Mutating a nanobody against a Jujuvirus KOW domain-containing protein

The surface covered by the binder was a patch of beta strands and neighbouring loops, where aromatic and methionine side chains lay among arginines and small polar residues. It belonged to our target, a KOW domain-containing protein from an unclassified Jujuvirus. Every structure and binding outcome here was computed, and none was measured.

The target sequence was: MTTRVVAVDGFRIGDRVVVVDSMGPAGKHLVGDYGKVCRLFGGRMSFIQVDLTKSATTRTFQPHCLEHVD

The starting binder, a nanobody of 117 residues, was: QVQLQESGGGLVQPGGSLRLSCAASGSSISLYVMGWYRQAPGKQRELVAAIISNGDEIYADSVKGRFTISRDNAKNTVYLQMNSLKPEDTAVYYCTAQDEDSDLDYWGQGTQVTVSS

The predicted pose of the binder on its target:
């Protein structure tokens, strides 16, 4: 039986977020982009996938690279 | 289930390079977040790099610009190219596979990397 992940470090699918740090050199242009959380990875390492609006792409981040938008 | 075997570790001088390999069997690596962790004596394990099924690469700040993760799905193998090595990179390096739909993960037995003059 596989445990379904519903939240990672306070992020849930559908949350609105902004990118505040890059995951590597290829991602520096994504800082300031925003979107909605579309997928969560909650195993030993926590990762969050976001459907980004400005770049029109889906990218993966560690939680510290994202902040909630209000 | 997936079984993971690391190779390519060794002794290298500062400024040198090594390429680690992680051969997987039992399941396709394309189904997992594939990653490399390291643990130095007396320290906690830390993420070095990960590659997501969609191809996204994630790096620890301490290795950005020096290390590159890659995968070859046809060979069911993940690589870590380590350049500009420093003594602080000395550690046992572990290959990991994390199920993308759950919190289950799998680990190799590790390969020693030693950076010393």

Numbering ran sequentially along each chain, not by an antibody scheme. Each mutant was made from the running best and compared with it. The starting design could not be placed reliably on the target, so its contacts were unknown.

We began in the binder's CDR2, with N to S at position 54. Given this mutation, the binder was predicted to bind worse. Its placement stayed uncertain, leaving no contacts to explain why.

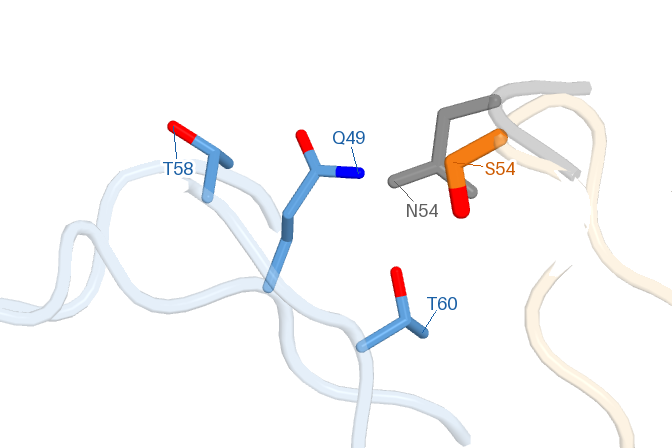
N to S at position 54, with the old side chain gray, the new one orange, and target Q49, T58 and T60 blue. Here and below, any dashes link polar atoms that lie close in one sampled model; the text follows the consensus of the predictions, so the two can differ.

In the same loop, E to H at position 57 seemed to diminish predicted affinity. This mutant had no dependable pose either, and E57 stayed.

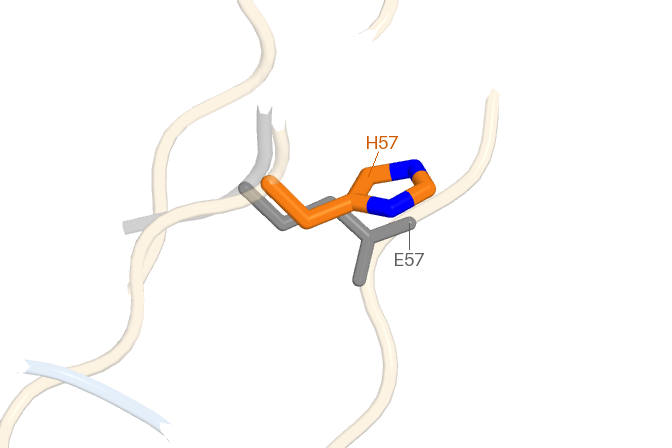
E to H at position 57, with no target residue near enough to draw.

The next entry, D to L at position 105 in CDR3, showed about no change in predicted binding. Trading a charge for a hydrophobic side chain left the pose unresolved, and the mutation was not kept.

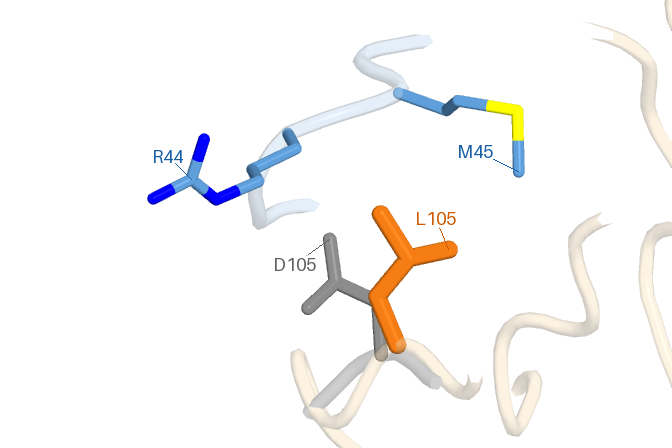
D to L at position 105, with target R44 and M45.

The mutant with D to A at position 56, in CDR2, was expected to bind less avidly than the running best. The carboxylate may have been useful, though neither design offered trustworthy contacts to show it.

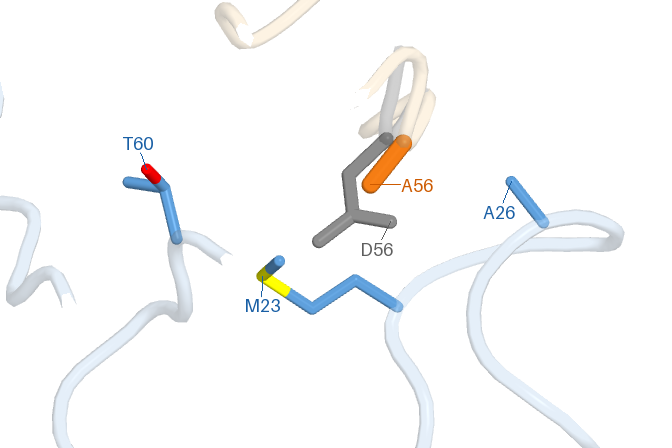
D to A at position 56, with the old binder laid onto the new pose beside target M23, A26 and T60.

For D to S at position 103, in CDR3, the computed verdict was roughly neutral. The binder still had no settled position, and D103 remained.

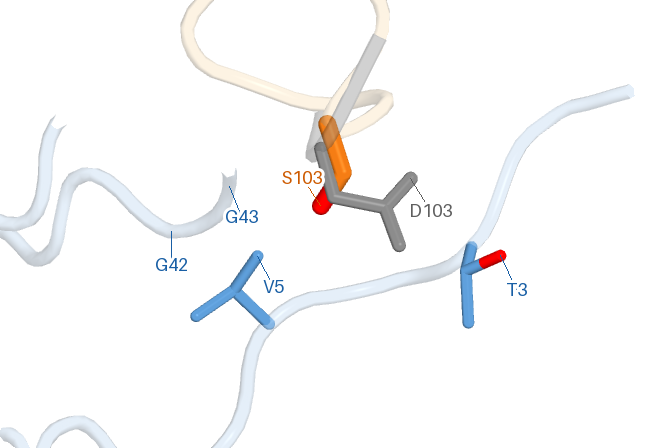
D to S at position 103, with target T3, V5, G42 and G43.

Given S to N at position 102, next door, the binder was predicted to bind much as before. Its interface remained undefined, and the starting design was still the running best.

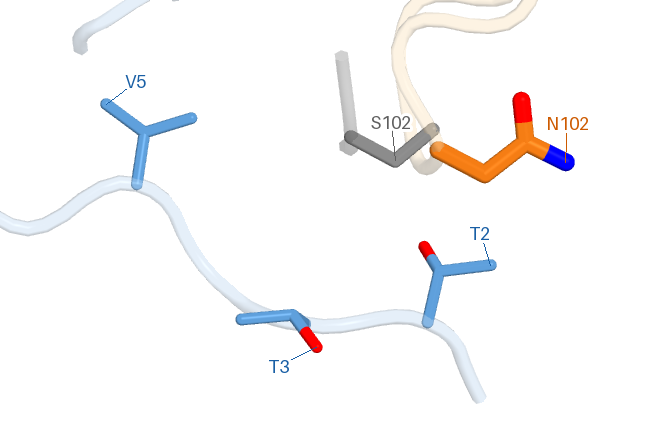
S to N at position 102, with target T2, T3 and V5.

Back in CDR2, I to V at position 52 trimmed one carbon from a residue whose contacts were unknown. This seemed to enhance predicted affinity, and the mutant became the running best. A credible pose now appeared, with V52 resting against target F41 and T60. Perhaps valine fitted against these strands where isoleucine had been too bulky.

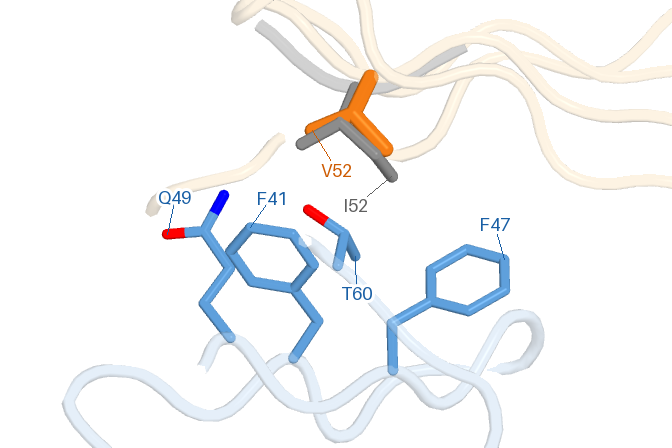
I to V at position 52, with target F41, F47, Q49 and T60.

I to N at position 58 replaced a CDR2 residue nestled against target M23, F47, T60 and Q62. This entry was a predicted regression from the running best. The pose became uncertain again, probably because a polar amide was a poor partner for the methionine and phenylalanine.

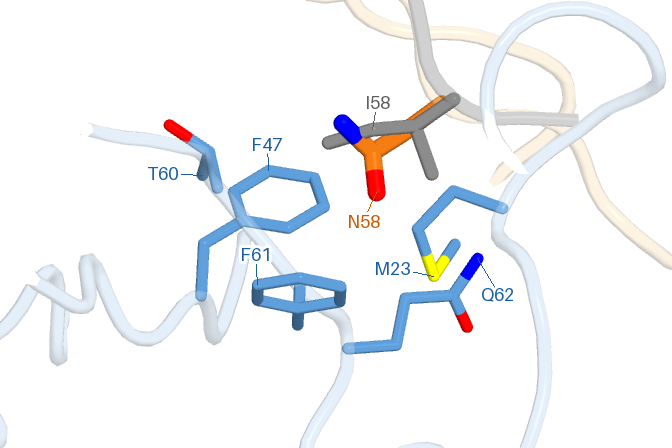
I to N at position 58, with target M23, F47, T60, F61 and Q62.

E to R at position 57 reversed the charge of a residue that only grazed target M23. The mutant was expected to bind far less avidly than the running best, and it had no reliable pose. So faint a contact did not explain this. Since histidine had also fared worse, the negative charge may have mattered.

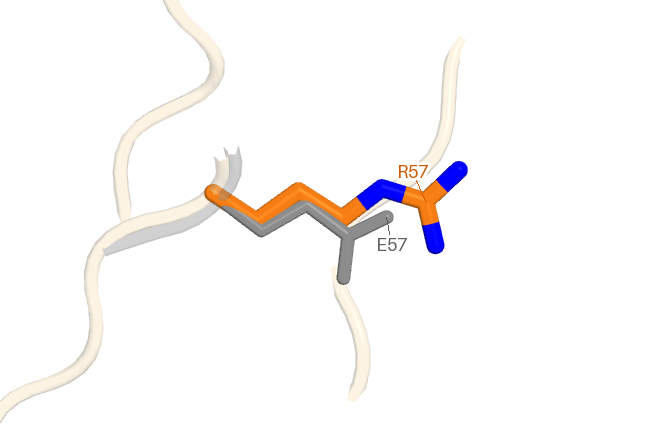
E to R at position 57, laid onto the earlier design's pose, with no target residue near enough to draw.

I to R at position 58 revisited the isoleucine lying against target M23, F47, T60 and Q62. The computed verdict was a large loss, and the binder could no longer be placed with confidence. Taken with the asparagine result, this suggested that the patch preferred a hydrophobic partner, and tolerated a long, charged one especially poorly.

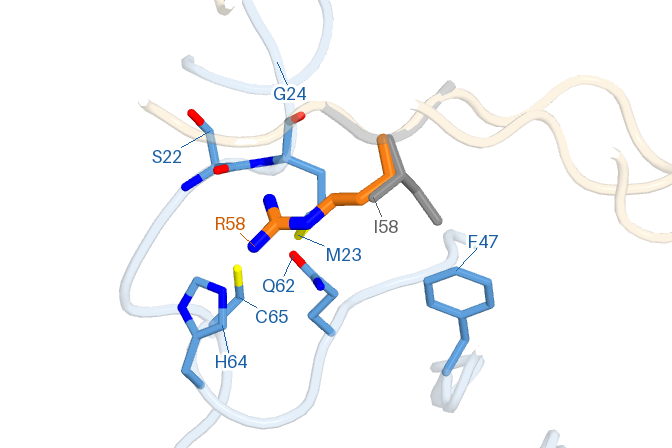
I to R at position 58, laid onto the earlier design's pose, with target residues including M23, F47 and Q62.

V to Q at position 52 changed the valine touching target F41 and T60. Given glutamine, the binder was predicted to bind far worse, and its pose was again in doubt. Both glutamine and isoleucine are larger than valine, so space was plausibly tight, with polarity an added cost beside the aromatic ring.

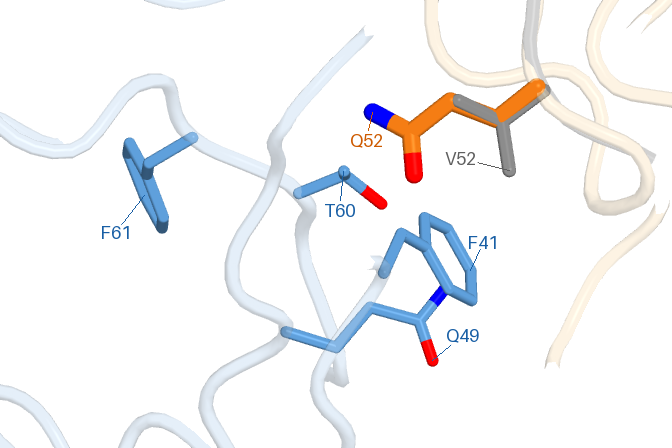
V to Q at position 52, laid onto the earlier design's pose, with target F41, Q49, T60 and F61.

At the base of CDR3, T to I at position 96 replaced a threonine that just brushed target M45. It seemed to enhance predicted affinity greatly, and I96 joined V52 in the running best. The isoleucine pressed against both R44 and M45 of the target. Its larger, nonpolar side chain likely suited the methionine and the hydrocarbon stem of the arginine.

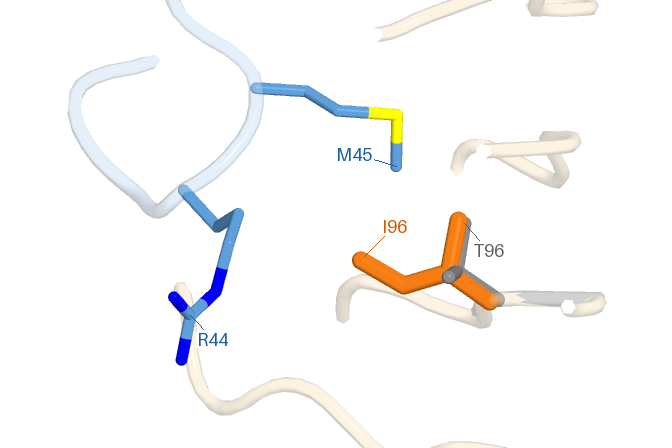
T to I at position 96, with target R44 and M45.

N to D at position 54 altered a CDR2 residue in light contact with target Q49, T58 and T60. This entry was a steep regression in predicted binding, even though D54 formed a hydrogen bond to target Q49. That bond may not have repaid the cost of drawing a charge out of water. Neutral serine had also lost ground, hinting that the amide itself suited this spot.

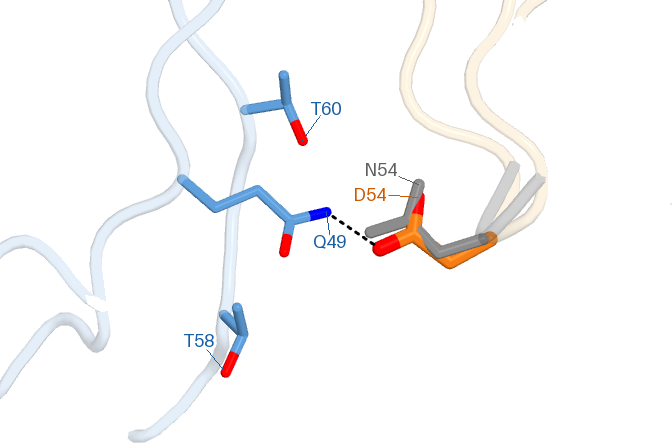
N to D at position 54, with target Q49, T58 and T60.

S to T at position 102 added a methyl group to a CDR3 residue with no lasting target contact. The mutant was expected to bind about as the running best did, and was not kept. T102 merely skimmed target T2 and R4, presumably too lightly to matter.

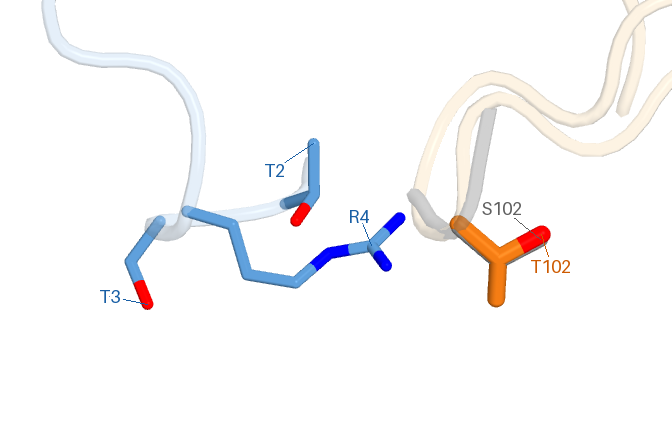
S to T at position 102, with target T2, T3 and R4.

D to W at position 105 replaced the CDR3 aspartate that formed a salt bridge with target R44. The computed verdict was a large loss. Tryptophan lay against R44, but the bridge was gone. Binder Y37 also lost its packing against R44, and binder D103 lost both its packing against target G42 and its hydrogen bond to that backbone. The bulky ring may have disturbed its neighbours. Leucine had been tolerated earlier, perhaps because it was smaller, or because there had been no settled interface to disrupt.

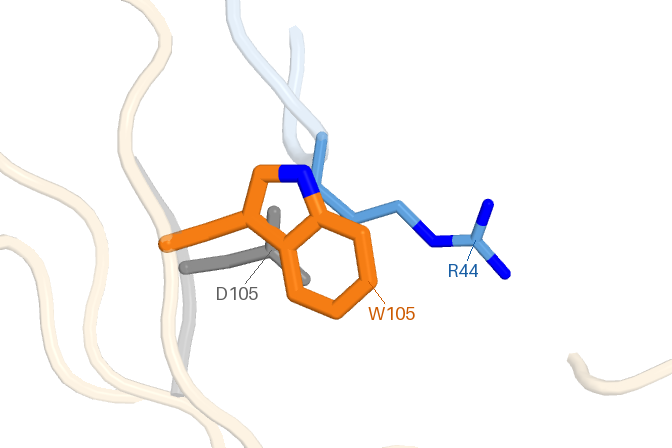
D to W at position 105, with target R44.

In CDR1, V to I at position 33 enlarged a residue sitting against target F41, M45 and F47. Given this mutation, the binder was predicted to bind better, and it became the running best. I33 kept the same partners, so the extra carbon may simply have filled the space among them more snugly.

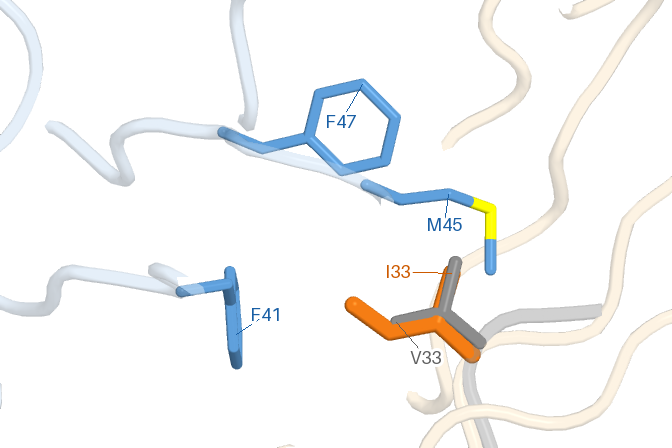
V to I at position 33, with target F41, M45 and F47.

The best design overall combined V to I at position 33, I to V at position 52 and T to I at position 96. It had a confidently modelled interface and was predicted to bind far better than the start.

Its sequence was: QVQLQESGGGLVQPGGSLRLSCAASGSSISLYIMGWYRQAPGKQRELVAAIVSNGDEIYADSVKGRFTISRDNAKNTVYLQMNSLKPEDTAVYYCIAQDEDSDLDYWGQGTQVTVSS

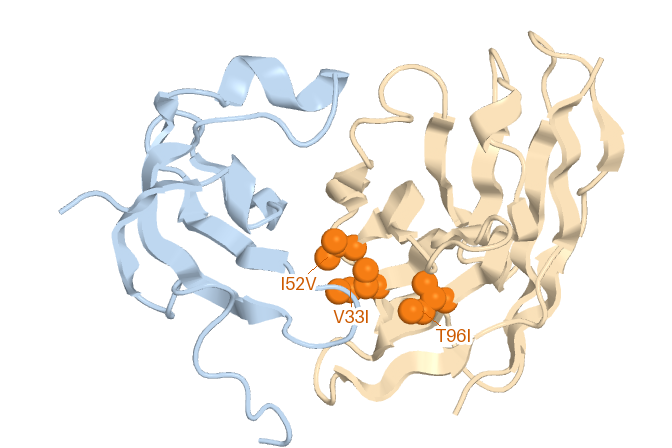
The whole final complex, with the target pale blue, the binder pale orange, and side chains that differ from the start as orange spheres.

So what did this target want? At the centre, the predictions favoured branched hydrophobic side chains of closely matched size. Binder I33 met target F41, M45 and F47, while V52 met F41 and T60. Binder I58 covered the patch around target M23 and F47, and I96 lay against R44 and M45, supported by the binder's framework residues Y37, L47 and W107.

Around that core, the predictions favoured acids facing arginines: binder D105 with target R44, D56 with R39's fellow strand residue R59, and E100 and D101 with R39, although those last two acids were never varied. Binder Y37, Q98 and D103 added hydrogen bonds to the target's backbone. The predictions also favoured keeping binder N54 and E57 despite their faint contacts, and avoiding polar or charged side chains at positions 52 and 58, extra bulk at 52, and a large aromatic ring at 105.